A binder for this site on an ABM domain-containing protein from Actinomycetes faced a mixed chemical problem. It had to cover a largely nonpolar helix, rich in alanine, while accommodating an adjoining polar loop and charged side chains nearby.

Target sequence: MSAEASKGEVVVVTRFKVDPANIEELKAKHDSLVSALRPVASGPREAELGRVDDQTWAVVWRWDTAEQLRTAQQNAQSIPEVAAAFALISDVSGEAVEVAQRV

Starting design, an 85-residue minibinder: SPSPFELFERLLEVAFPDDPEIRERFLAVFEELEERQSEEKLLRVIAMFLEGAAQNAEENGVDIDSEEFKAIRREVRERLRRARQ

Co-folded model of the target and the binder:
Amino acid sequence: MSAEASKGEVVVVTRFKVDPANIEELKAKHDSLVSALRPVASGPREAELGRVDDQTWAVVWRWDTAEQLRTAQQNAQSIPEVAAAFALISDVSGEAVEVAQRV
Amino acid sequence: SPSPFELFERLLEVAFPDDPEIRERFLAVFEELEERQSEEKLLRVIAMFLEGAAQNAEENGVDIDSEEFKAIRREVRERLRRARQ
Repeated sequence: MSAEASKGEVVVVTRFKVDPANIEELKAKHDSLVSALRPVASGPREAELGRVDDQTWAVVWRWDTAEQLRTAQQNAQSIPEVAAAFALISDVSGEAVEVAQRV
Repeated sequence: SPSPFELFERLLEVAFPDDPEIRERFLAVFEELEERQSEEKLLRVIAMFLEGAAQNAEENGVDIDSEEFKAIRREVRERLRRARQ
């Protein structure tokens, strides 16, 4: 039985390159960044950091609403942890996915 | 020419003129980055900040039309362009 997704749920998938030697630091900076965002934007509800291959990783951030995502984007300017995480990665690409179904 | 730290310090004055605490928090992060990142990476961090400020200027109140903001943006873009060939 599939559950209907909440209206406006968005998943942002961001892929990037990272030096394997920096993975533990990236995990720490990702944790710090998500912790800094949640009080400001009420999200992300879930945040995952995962491996695609030796040098390519991705974060998957789930937002209950597009408005919360927009708030996070606007407030990122005031969050120093964004700079700390961004400095560890390169070749960044991402996409926002509107959730149509969750099973 | 100004260092990436000096450029970022000037940019923070434009972005947060009335909030020395947030400026200090950003500078502490940037000092840590200087210890282990290349000049090119530091400039890319500043470019990311500039792009975010431009995209959210009305809402966040950053004066992206000031001559100081524009001068910093030009300097960063030119130095990054030269680094790439």

The binder met the site mainly with its second and third helices. Its Ile22, Arg25, Phe26 and Val29 gathered around target Pro80, its Leu33, Lys41 and Val45 lay against target Ala87, and its Glu32 and Arg36 formed salt bridges with target Lys29 and Glu25, respectively. Nothing was measured in a laboratory: every structure was predicted, and every effect was judged from the computed interface. At each step, mutations were made in the best design so far, called the template, and the variant was compared with it.

## Step 1: F26L and R36K

The combined F26L and R36K change was predicted to be neutral for binding. In the binder's second helix, Phe26 had rested against target Ser78, Ile79 and Pro80, whereas the smaller leucine held only the proline. Lys36 preserved the salt bridge to target Glu25. A nonpolar contact and a positive charge apparently sufficed, but the template stayed unchanged.

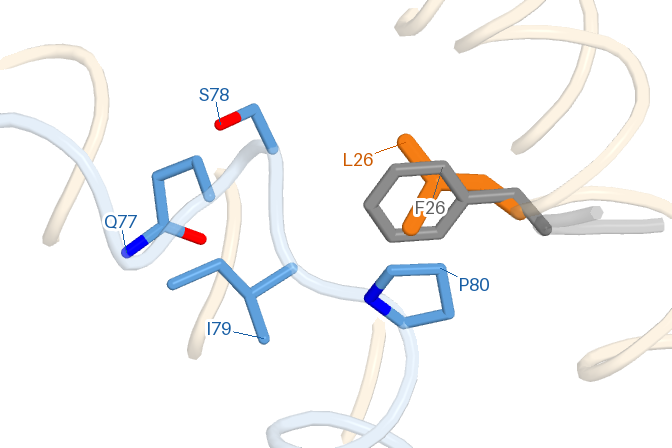
F26L beside target Gln77, Ser78, Ile79 and Pro80, with the old side chain gray, the new one orange and target residues blue. Here and below, any dashes link polar atoms that lie close in one sampled model; the text counts only contacts that most of the models share.

## Step 2: R36K and A83L

R36K with A83L had no predicted effect on recognition of the target. Lysine again replaced arginine as the partner of target Glu25, suggesting that either cation could serve. Binder position 83, in the fourth helix, made no lasting contact with the target as alanine or leucine. Neither mutation was kept.

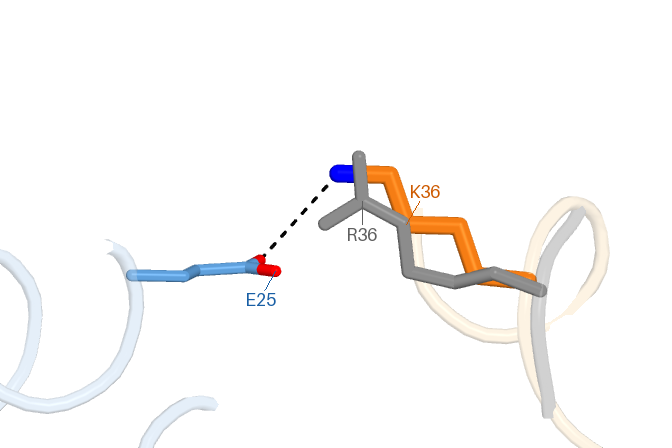
R36K beside target Glu25.

## Step 3: I22V and N56A

For the I22V and N56A variant, the predicted affinity declined. Binder Ile22 had touched target Pro80, and Asn56, in the third helix, had lain against target Gln74. Both shorter replacements lost steady contact, probably for lack of reach. Either loss could have been responsible, and the template was retained.

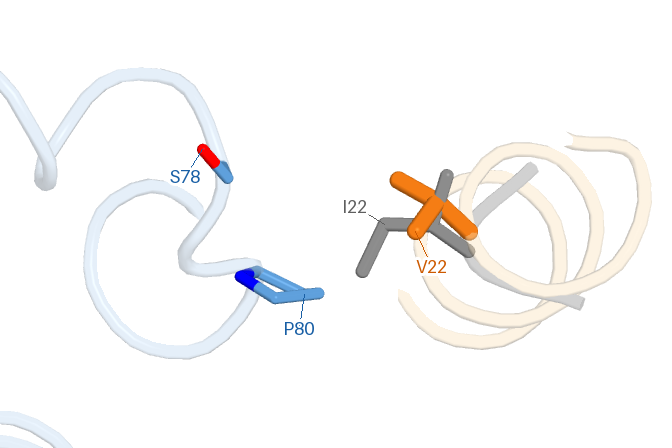
I22V near target Ser78 and Pro80.

## Step 4: R25K and R36E

When introduced into the template, R25K and R36E greatly impaired modelled binding and were discarded. Binder Lys25 only grazed target Pro80, against which arginine had packed. Glu36 put a negative charge beside target Glu25, where there had been a salt bridge. Repulsion between the carboxylates was a plausible cause, although the poorer packing may have contributed.

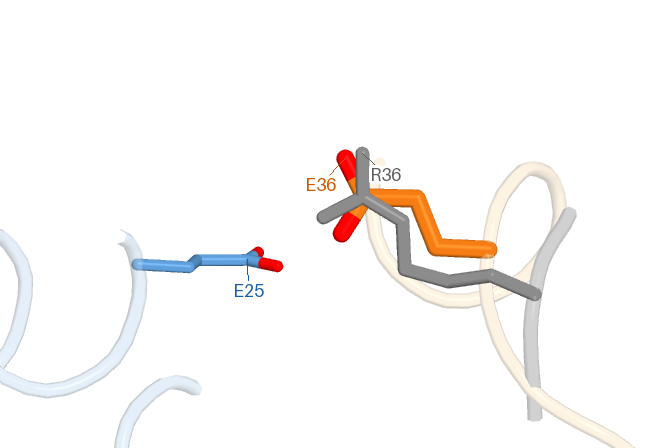
R36E next to target Glu25.

## Step 5: R25L and G52T

Much weaker binding was computed for R25L with G52T, and the pair was dropped. Binder Arg25 had covered part of target Pro80, while Gly52, in the third helix, had just brushed target Gln77. The variant could not be placed reliably on the target, so its contacts offered no explanation. Crowding by threonine, where glycine had no side chain, remained a conjecture.

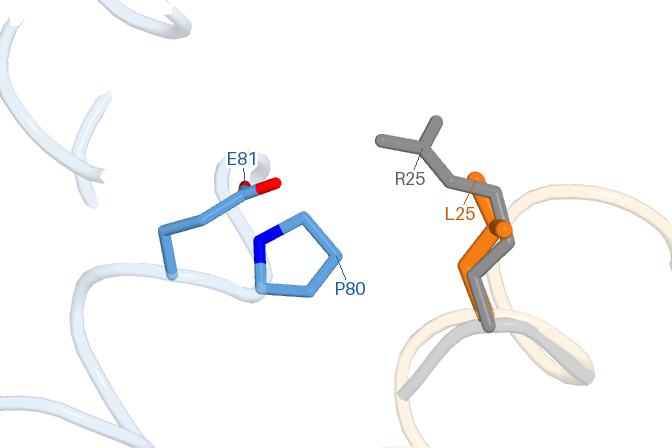
R25L with target Pro80 and Glu81.

## Step 6: M48F, F49Q and E58D

The M48F, F49Q and E58D changes, all in the binder's third helix, were together neutral for predicted binding. Phe48 kept methionine's contacts with target Val82 and Phe86 but not Ala83. Gln49 gave up phenylalanine's packing against target Gln77 and hydrogen bonded to that residue's backbone. Binder position 58 had no stable contact before or after. The exchanges seemed roughly even, and the template stood.

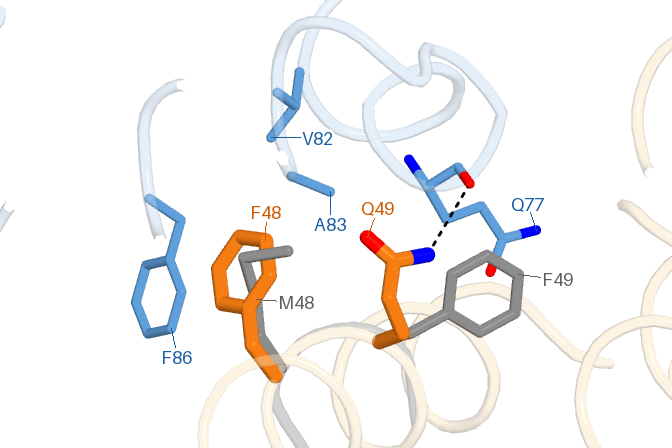
M48F and F49Q among target Gln77, Val82, Ala83 and Phe86.

## Step 7: F26I and E59T

Against this target, F26I with E59T was predicted to be strongly unfavorable and was not adopted. Binder Ile26 only skimmed target Gln77, Ser78 and Pro80, while Thr59 still met target Gln74. Several other packing contacts disappeared, but the same ones had gone without penalty in step 1. Isoleucine, branched close to the backbone, may have fitted less well than leucine, though a cost from E59T could not be excluded.

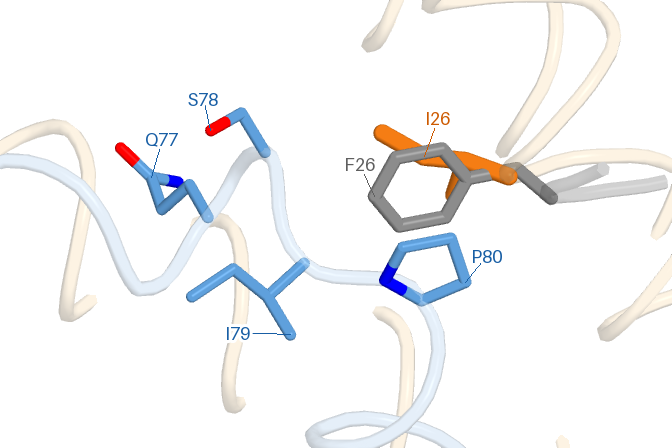
F26I facing target Gln77, Ser78, Ile79 and Pro80.

## Step 8: F26S, R36Y and M48I

For the F26S, R36Y and M48I variant, the computed affinity fell sharply. Binder Ser26 retained only target Pro80. Tyr36 traded the salt bridge for hydrogen bonds to target Glu25 and Lys29, and Ile48 lost target Val82 while reaching Ala87. Binder Ile22, Val29 and Leu33 also lost packing. New contacts from the third helix evidently did not compensate, and the template remained.

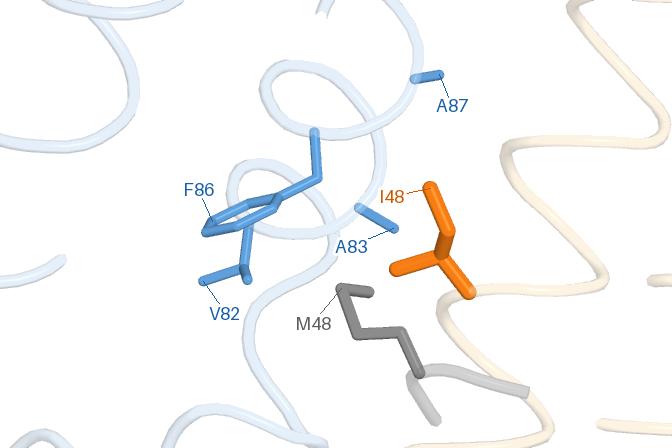
M48I with target Val82, Ala83, Phe86 and Ala87.

## Step 9: R36Y and M48I

Introduced with Phe26 left intact, R36Y and M48I severely impaired predicted binding, so the previous decline had not required F26S. Binder Tyr36 found no steady partner, and Ile48 touched only target Phe86. Binder Lys41 lost both its packing on target Ala87 and its hydrogen bond to the Ile89 backbone. The missing charge and the loss of methionine's flexible reach were both possible causes. The variant was set aside.

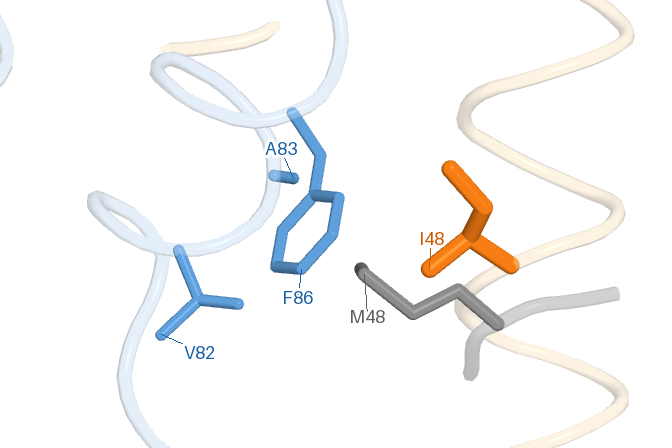
M48I beside target Val82, Ala83 and Phe86.

## Step 10: I22L, Q37M and F49Q

The I22L, Q37M and F49Q changes together helped predicted binding, and this variant became the template. Binder Leu22 maintained contact with target Pro80, although Val29 lost it. In the loop after the second helix, Gln37 had scarcely reached target Ala87 and Leu88, whereas Met37 settled against Ala87, a suitably nonpolar partner. Binder Gln49 hydrogen bonded to the backbone of target Gln77, as it had in the neutral step 6. Added hydrophobic packing was a reasonable explanation, but no mutation was tested alone.

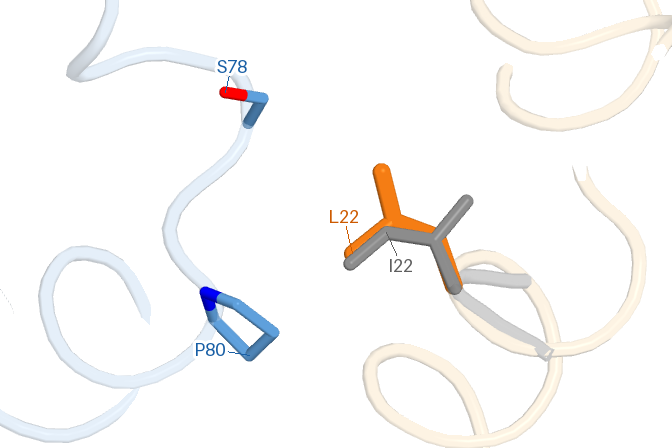
I22L near target Ser78 and Pro80.

## Step 11: F16W and F26T

F16W with F26T was modelled as highly unfavorable for binding and was rejected. Binder Phe16, in a loop, had shared target Ser78 with Phe26, which also covered Ile79 and Pro80. No dependable arrangement of the new complex emerged. Tryptophan might have been too bulky, or threonine too small and polar, but there were no contacts from which to judge.

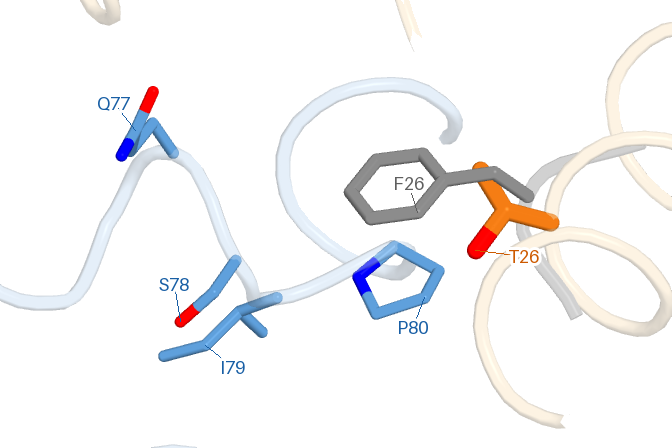
F26T, with the variant laid onto the template's pose, beside target Gln77, Ser78, Ile79 and Pro80.

## Step 12: F16H and R36K

For the F16H and R36K variant, the expected affinity held steady. Binder His16 kept a ring against target Ser78 and added a hydrogen bond to the Gln77 backbone, while binder Gln49 lost its bond to that backbone. One bond may simply have replaced the other. Lys36 once more paired with target Glu25, and the template was unchanged.

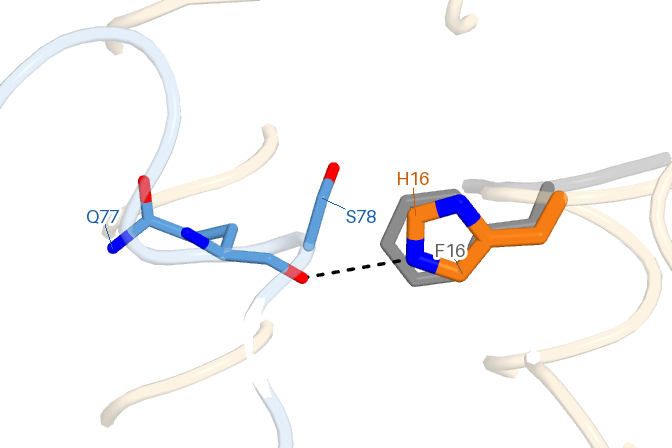
F16H alongside target Gln77 and Ser78.

## Step 13: R25N and E59D

When placed in the template, R25N and E59D greatly weakened computed binding. In that template, Arg25 both packed against target Pro80 and formed a salt bridge with Glu81, and binder Glu59 hydrogen bonded to target Gln74. Asn25 retained only a glancing contact with the proline, and Asp59 had no steady contact despite its unchanged charge. Side-chain length probably mattered at one or both positions. Neither mutation was carried forward.

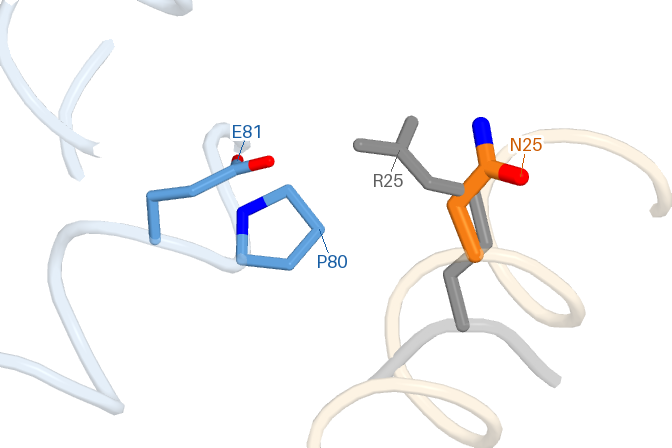
R25N opposite target Pro80 and Glu81.

## Step 14: K41F and N60S

Weaker binding was computed for K41F with N60S, so the template was kept. Binder Phe41 touched target Leu88 as well as Ala87, while Ser60 lost asparagine's faint contacts with target Gln74 and Gln77. Meanwhile, binder Leu22, Val29 and Leu33 came away from target Pro80, Ala84 and Ala87, respectively. The new ring may have gained local contact at the cost of shifting the second helix.

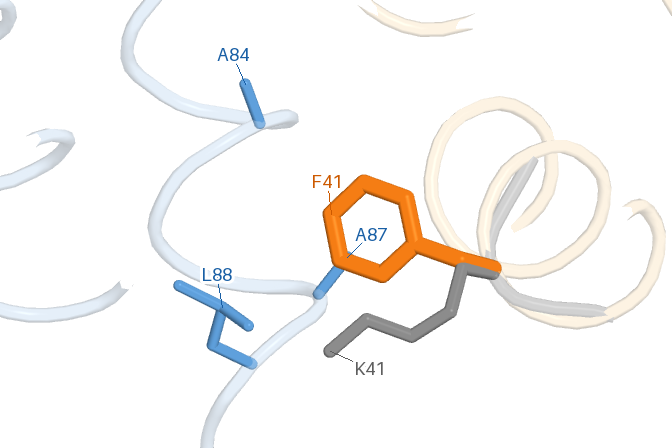
K41F, with the old binder laid onto the new pose, near target Ala84, Ala87 and Leu88.

## Step 15: R44E and A53Y

The R44E and A53Y change was predicted to help binding, and both mutations entered the template. Binder Ala53 had hardly reached target Gln77, whereas tyrosine packed against it and hydrogen bonded to its backbone. Binder Met48 and Gln49 also closed onto Gln77, with Met48 leaving target Ala83. Binder position 44 remained in marginal contact with target Phe86. The contacts pointed to tyrosine, whose ring and hydroxyl suit a polar loop, but the charge reversal could also have contributed.

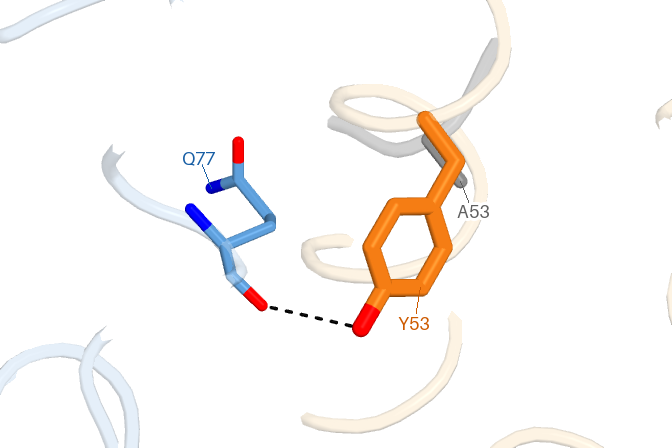
A53Y beside target Gln77.

## Step 16: R36Y and M48L

R36Y with M48L was strongly unfavorable in the predicted complex and was not retained. Binder Tyr36 lay against target Leu88, and the salt bridge to Glu25 was gone. Binder Leu48 kept target Phe86 but lost Gln77 and Val82. As in step 9, removal of the cation coincided with a branched residue at position 48, so their costs could not be separated.

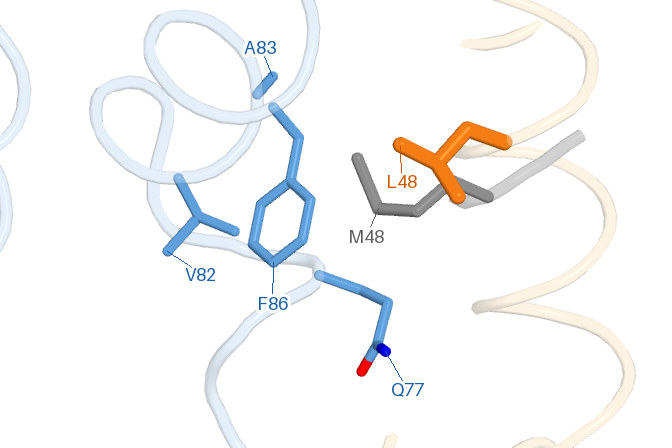
M48L among target Gln77, Val82, Ala83 and Phe86.

## The resulting design and the site's preferences

The best design was the template from step 15. It carried I22L, Q37M, R44E, F49Q and A53Y, had a confidently modelled interface, and was predicted to bind far better than the starting design.

Final sequence: SPSPFELFERLLEVAFPDDPELRERFLAVFEELEERMSEEKLLEVIAMQLEGYAQNAEENGVDIDSEEFKAIRREVRERLRRARQ

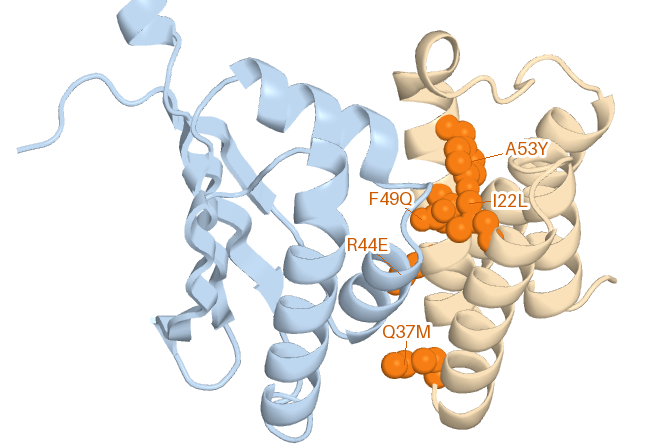
The whole final complex, with the target pale blue, the binder pale orange and side chains that differ from the start as orange spheres.

The predictions favored nonpolar cover along the target helix: binder Leu22 and Phe26 on target Pro80, Val29 on Ala84, and Leu33, Met37 and Val45 on Ala87, joined by the chain of Lys41. Binder position 26 accepted phenylalanine or leucine, and position 48 accepted methionine or phenylalanine, both of which spanned target Val82 and Phe86.

Around this core, they favored polar side chains with sufficient reach. Binder Gln49 and Tyr53 hydrogen bonded to the backbone of target Gln77, and binder Asn56 and Glu59 met target Gln74. Phenylalanine or histidine at binder position 16 covered target Ser78. Target Glu81 was matched by binder Arg25, and target Glu25 by arginine or lysine at position 36.

The predictions argued against glutamate or tyrosine at binder position 36, replacement of Arg25, small or beta-branched residues at 26, and isoleucine or leucine at 48. Shorter residues at 22, 56, 59 and 60 and bulkier ones at 16, 41 and 52 also appeared in poorer variants. Because mutations always came in groups, each of these cautions rested on a combination rather than on a single substitution.